The target is RNA 2',3'-cyclic phosphodiesterase from an unclassified Mesosutterella.

Target sequence: MAIEEPLRAFIALCPEEETRRKIYKVSKQIECLQPNGKFRLTPANKLHMTLAFLGNISQEDRRKILLMLRTGSFPGSRFVLDRMGVFPKSGILWLGETDSSLSALAGQVRKELANIRIGYDKTPFRAHVTLARNWRLPAPVIKFKPIVWDYGAPCLVLSIPDGRGRRNYLRIKSE

Starting binder sequence: GRTSSDLFDEFKPENADPSESFRERFARISAEAERNGELGLWRRMMRLIAGYLPSDESAVIRAWLA

Structure prediction before any mutation:
């Protein structure tokens, strides 16, 4: 049997419909300014802010993570998307925050994962929402209305390969 | 026809018609995957996720995979 592409997991803030729409509007503004660009916009239904990358997880790990997210100290709060940038080596255009206010939340998620002995990618947290991939242009110089994002508890998300080089996201709920 | 990825997006709980049970929705979408020649990919995706879904939904998928 051929080895299938692995299922991956991550913990994220997933925007509600109104916030998602506002973020996607910024993406569309950029697309209008760069109509011949070869970049690919993140579909609206895939917009998110990753707090921790987990890689492959077991069904037991899934249970432990969901319990952690349900019972842990993850009160709702808010932050503002007010900065745009590029990760040039990976070709990512992103929207982020000036204040780095989410560092505490990401740190708490990572601390709780360590407490339940679940591994996560140790790359330092950089708060961002990927707007586009294959971005080979300078960071756009545009003004956009800062987006207030009211958030609740983080979600566990599975990234499922489709066998054609793309991935689908599934938010996992506890029973 | 639609690909397994398109069908997976419709399958997601957030896109479910509340008048349609999980069993009905899963059967309908699986039948469309078969009609579209996408059954192999659809089965692989279901094998990957079945153990991560609520137990009643997982049971439906696992019975179908058997």
């Amino acid at each position: 049997m051929a080895i299938e592409e692995p299922l991956r997991a991550f913990i994220a803030l997933c925007p509600e419909e109104e916030t998602r729409r506002k973020i996607y509007k910024v993406s569309k503004q950029i697309e209008c300014l760069q109509p011949n660009g070869k970049f690919r916009l993140t579909p609206a239904n895939k917009l998110h802010m990753t707090l921790a990358f987990l890689g492959n997880i077991s069904q037991e790990d899934r249970r432990k993570i969901l319990l952690m997210l349900r019972t842990g100290s993850f009160p709702g709060s808010r932050f503002v998307l007010d900065r745009m940038g590029v990760f040039p080596k990976s070709g990512i255009l992103w929207l982020g925050e000036t204040d780095s206010s989410l560092s505490a939340l990401a740190g708490q998620v990572r601390k709780e994962l360590a407490n339940i002995r679940i591994g996560y990618d140790k790359t330092p947290f950089r708060a961002h929402v990927t707007l586009a991939r294959n971005w080979r242009l300078p960071a756009p110089v545009i003004k956009f209305k800062p987006i207030v994002w009211d958030y609740g508890a983080p979600c566990l998300v599975l990234s499922i390969p489709d066998g054609r080089g793309r991935r689908n996201y599934l938010r996992i709920k506890s029973e | 026809g639609r690909t397994s990825s398109d069908l997976f997006d419709e399958f997601k709980p957030e896109n479910a018609d509340p008048s349609e049970s999980f069993r009905e929705r899963f059967a309908r979408i699986s039948a469309e995957a078969e009609r579209n020649g996408e059954l192999g990919l659809w089965r692989r995706m279901m094998r990957l996720i079945a153990g991560y879904l609520p137990s009643d939904e997982s049971a439906v998928i696992r019975a179908w995979l058997a």

All structures here are computed, and each effect comes from comparing predicted interfaces rather than from measurement.

The first variant combines L41Y and R44A in the binder's third helix and is expected to enhance affinity greatly. The starting design cannot be placed reliably, but now Y41 lies against the target's M1, G163 and R164, and A44 meets its M1 and I3. A broad ring beside a small, uncharged side chain plausibly suits these loops, though their contributions cannot be separated. This becomes the template.

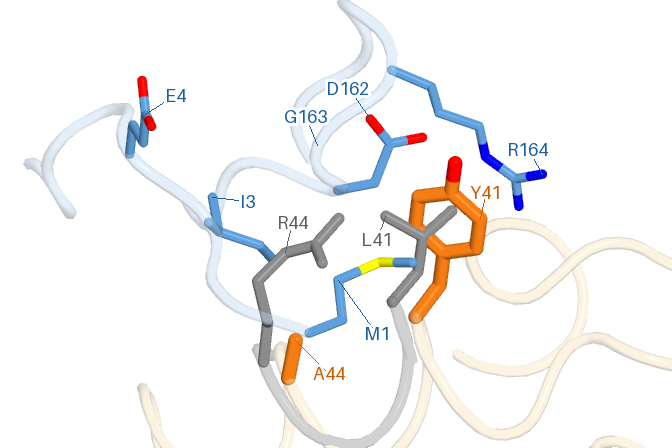
L41Y and R44A near target M1, I3, G163 and R164, with old side chains gray, new ones orange and target residues blue. Here and below, any dashes link polar atoms that lie close in one sampled model; the text goes by what most predictions agree on, which may be fewer bonds.

G51P, Y52F and P54D together are predicted to be very harmful, leaving the binding mode uncertain. In the template, Y52 nestles among target L7, I57, S58, Q59, R62 and L158, with G51 and P54 only grazing the surface. Proline at 51 could distort the helix that presents this ring.

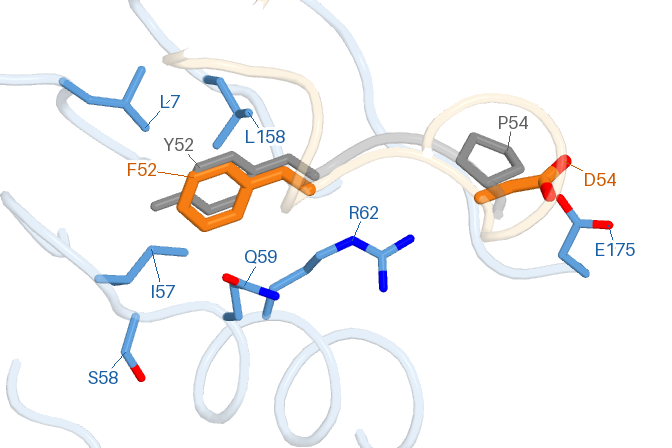
Y52F and P54D with target L7, I57, R62, L158 and E175.

Y52F and P54D without the proline are predicted to be harmless, with no real gain, so the template stays. F52 loses the hydrogen bond to the target's I57 backbone but keeps the same neighbors, suggesting that the ring matters more than its hydroxyl. D54 is tolerated despite the like charge of target E175. The comparison pins the previous loss on adding G51P.

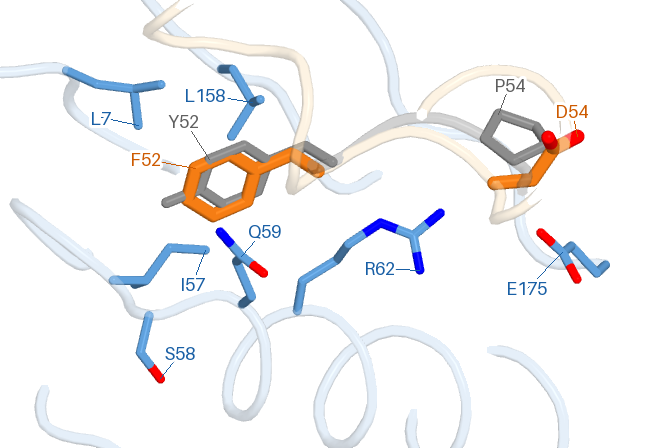
Y52F and P54D beside target I57, Q59, R62 and E175.

Pairing D6S with L53Y is expected to reduce affinity sharply, and the binder no longer settles in a definite position. D6 has no stable target contact in the template, and L53 only brushes target R62, L170, I172 and E175. Tyrosine may be too bulky there, but the contacts do not settle the cause.

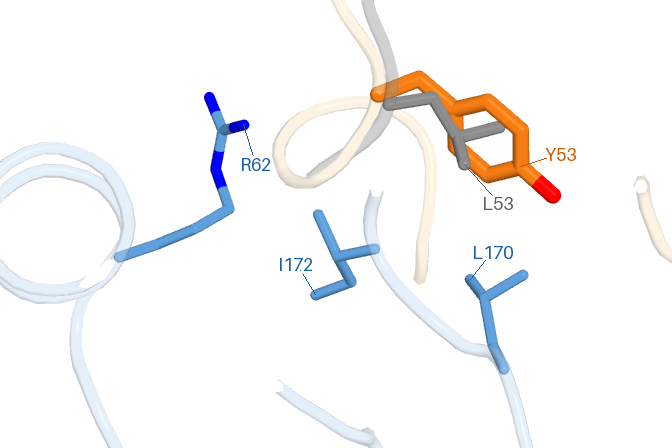
L53Y near target R62, L170 and I172.

The combination of E38D, Y41F and L53E is also predicted to be very harmful, with no dependable arrangement of the complex. Shortening E38 could weaken its salt bridge to target R164, F41 lacks the hydroxyl of the tyrosine beside that same arginine, and E53 brings charge near target L170 and I172. Any of these could contribute.

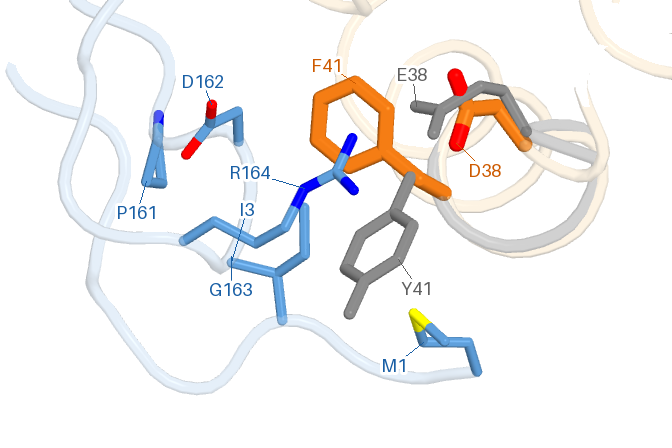
Y41F and E38D, laid onto the template's pose, near target M1, G163 and R164.

With A44F and S55Y, a large drop in affinity is expected, and the docking becomes unreliable. Both replace small residues that touch the target: A44 sits against its M1 and I3, and S55 hydrogen bonds to its E175. Aromatic rings may not fit such close quarters.

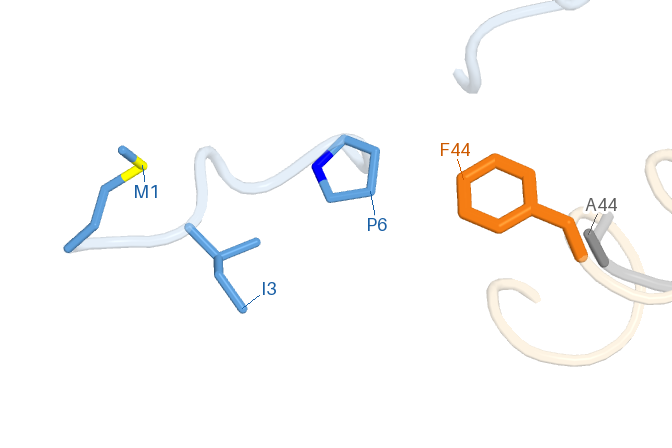
A44F beside target M1, I3 and P6.

The next variant, L48F with R62E, is predicted to do considerable harm and has no well-defined placement. The template's L48 rests against target I3 and P161, whereas the binder's R62 merely skims target Q59. Crowding by the larger F48 seems the likelier cause.

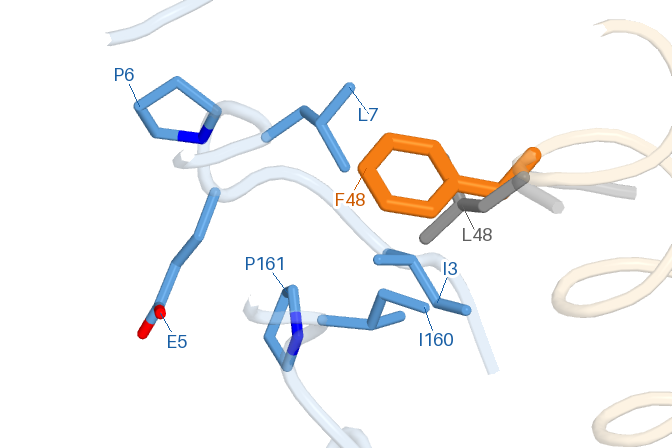
L48F among target I3, L7, I160 and P161.

M45F plus L48I is expected to reduce affinity markedly, again without a trustworthy complex. Flexible M45 lies along target I160 and D162, with L48 next to it on P161. A rigid ring and a side chain branched close to the backbone may follow this surface poorly, despite remaining hydrophobic.

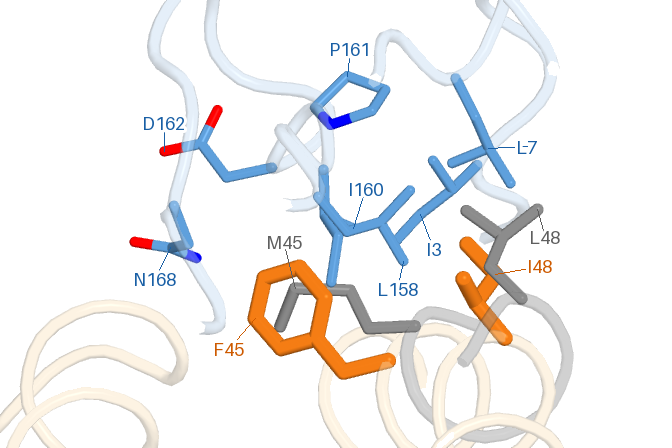
M45F and L48I near target I3, I160, P161 and D162.

K12F, M45Q and Y52F together are predicted to be helpful. In the first helix, position 12 trades a hydrogen bond to the target's Y169 backbone for hydrophobic contact with L170. Q45 hydrogen bonds to the target's P161 backbone and N168, which the methionine did not do, and F52 remains beside target L7, R62 and L158 while reaching I172. Elsewhere, binder E14 gains a salt bridge to R20, and Y41 gains a hydrogen bond to N168 as binder S5 loses its bonds to D162 and N168. Since Y52F looked neutral earlier, the benefit probably comes from 12, 45 or both. All three mutations enter the template.

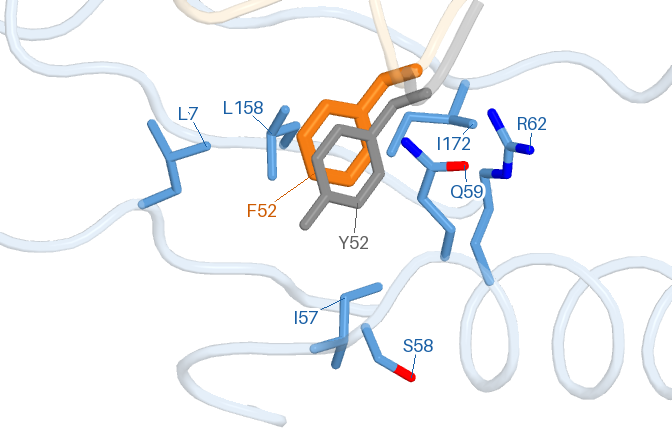
Y52F with target L7, R62, L158 and I172.

Combining E38Q with L53T is predicted to be strongly harmful, leaving the binder's position unresolved. Glutamine lacks the charge for the salt bridge to target R164, and threonine offers less nonpolar surface to target L170, which L53 now touches. Either loss could matter.

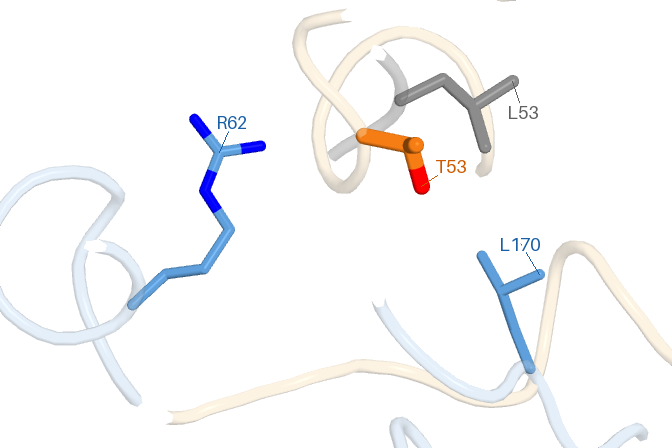
L53T, laid onto the template's pose, near target R62 and L170.

Affinity is expected to fall steeply with S5R, F12M and S55H. R5 brings positive charge close to target R164 and R166, and H55 loses the serine's hydrogen bonds to target E175. M12 still touches target L170, but the salt bridge from E14 to R20 disappears. Repulsion and lost polar contacts are plausible causes.

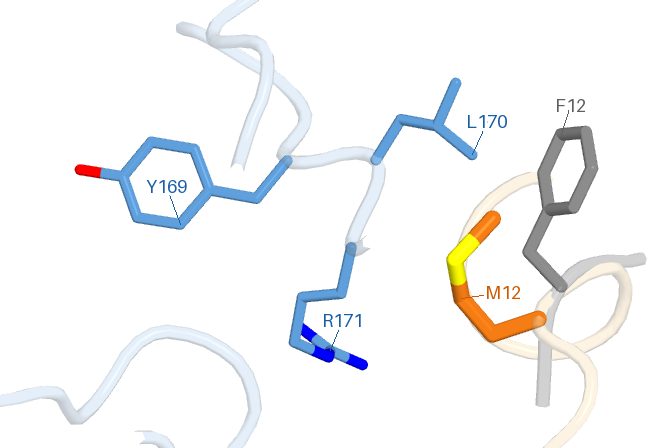
F12M near target Y169, L170 and R171.

D6E alone is expected to enhance affinity, although neither side chain has a lasting contact with the target. Its neighbors S5 and D9 gain hydrogen bonds to target N168, while Y41 loses its own. Glutamate generally favors helices more than aspartate does, so it may act indirectly by steadying the first helix. E6 is carried forward.

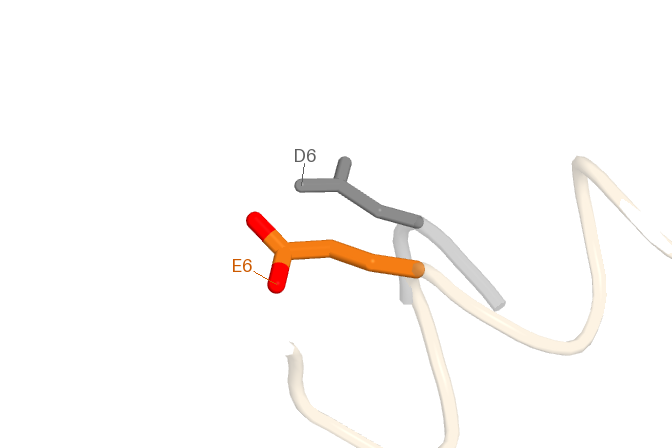
D6E, with no target residue close enough to be drawn.

D9K with A44L is predicted to be harmful. K9 still touches target N45 but gives up the aspartate's hydrogen bonds to N45 and N168. L44 loses the alanine's contact with target I3 and only grazes E4 and the loop from P161 to G163. Binder Q45 also loses its bond to the P161 backbone.

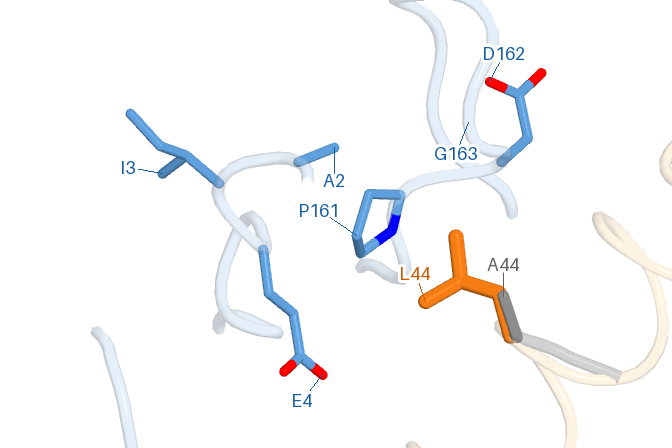
A44L near target I3, E4, P161 and G163.

By itself, A44L is still expected to reduce affinity, so the lysine is not needed for a loss. Leucine meets target E4 instead of I3. Although S5 gains a bond to target D162, the hydrogen bonds from the S5 backbone and D9 to N168, and from Q45 to P161, all disappear. Extra bulk at 44 seems to shift the binder, which also fits the variant containing A44F.

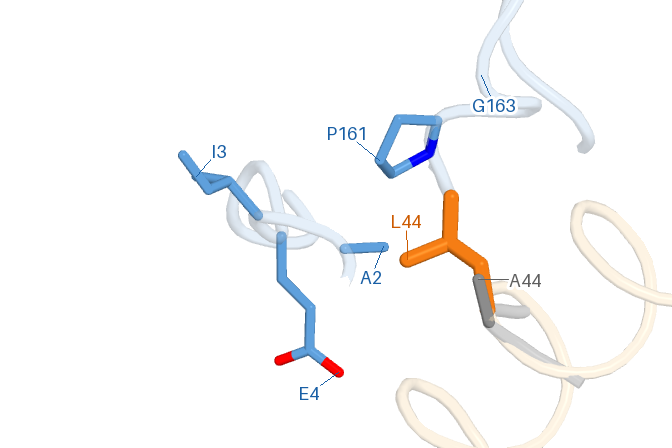
A44L beside target I3, E4 and P161.

P13A together with R62E is predicted to be helpful, and both join the template. Neither A13 nor E62 holds a steady contact with the target, and the only gain is that binder P54 settles against E175. A changed loop conformation or a more negative charge might contribute, but the contacts explain little. That R62E is acceptable here casts further suspicion on L48F in the earlier pair.

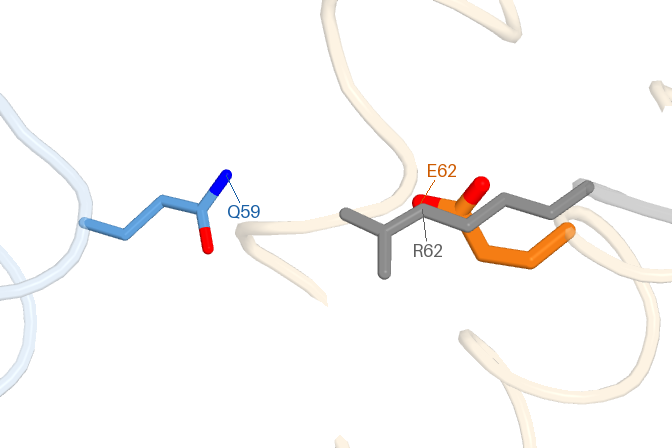
R62E near target Q59.

T3W, E14Q and Y41E in combination are expected to reduce affinity substantially. W3 leans on target R164, but Q14 forfeits the salt bridges to target R20 and R171. E41 hydrogen bonds to the target's G163 backbone, yet loses the tyrosine's contacts with M1 and R164 and lies beside acidic D162. The bonds from the S5 backbone and D9 to N168, and from Q45 to P161, also vanish. The new contacts apparently cannot make up for these losses.

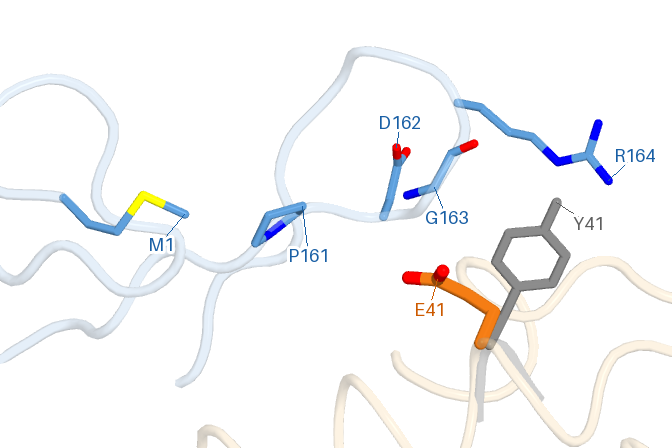
Y41E near target M1, D162, G163 and R164.

The best design carries D6E, K12F, P13A, L41Y, R44A, M45Q, Y52F and R62E, and its confidently modelled interface is predicted to bind far better than the start.

Final sequence: GRTSSELFDEFFAENADPSESFRERFARISAEAERNGELGYWRAQMRLIAGFLPSDESAVIEAWLA

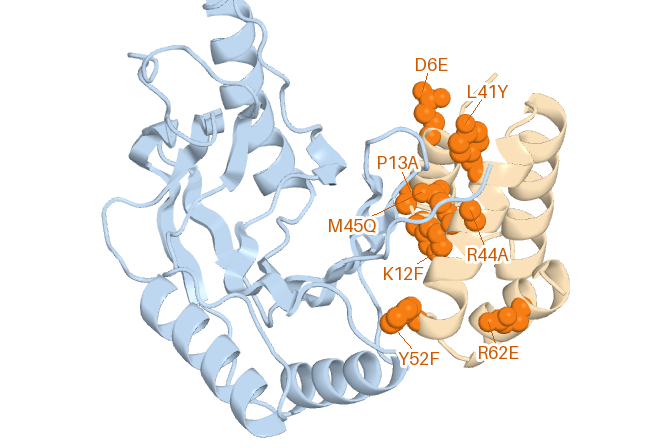
The final complex, with the target pale blue, the binder pale orange and side chains that differ from the start as orange spheres.

The predictions favor a binder that covers the target's hydrophobic patches with well-sized side chains: an aromatic ring at 52 against L7 and L158, F8, F12 and I49 around L170, leucine at 48 on P161, and tyrosine at 41 across M1, G163 and R164. Position 44 does best small, close to target I3. Binder S5, D9 and Q45 supply hydrogen bonds to N168, with Q45 also reaching the P161 backbone and S55 holding E175. Acidic side chains at 14 and 38 complement target R20, R171 and R164.

The clearest things to avoid are proline at 51 and bulk at 44. Less certainly, because these mutations came in groups, the predictions disfavor positive charge at 5, removing the charge at 14 or 38, rings at 45 or 55, and replacing Y41, L48 or L53.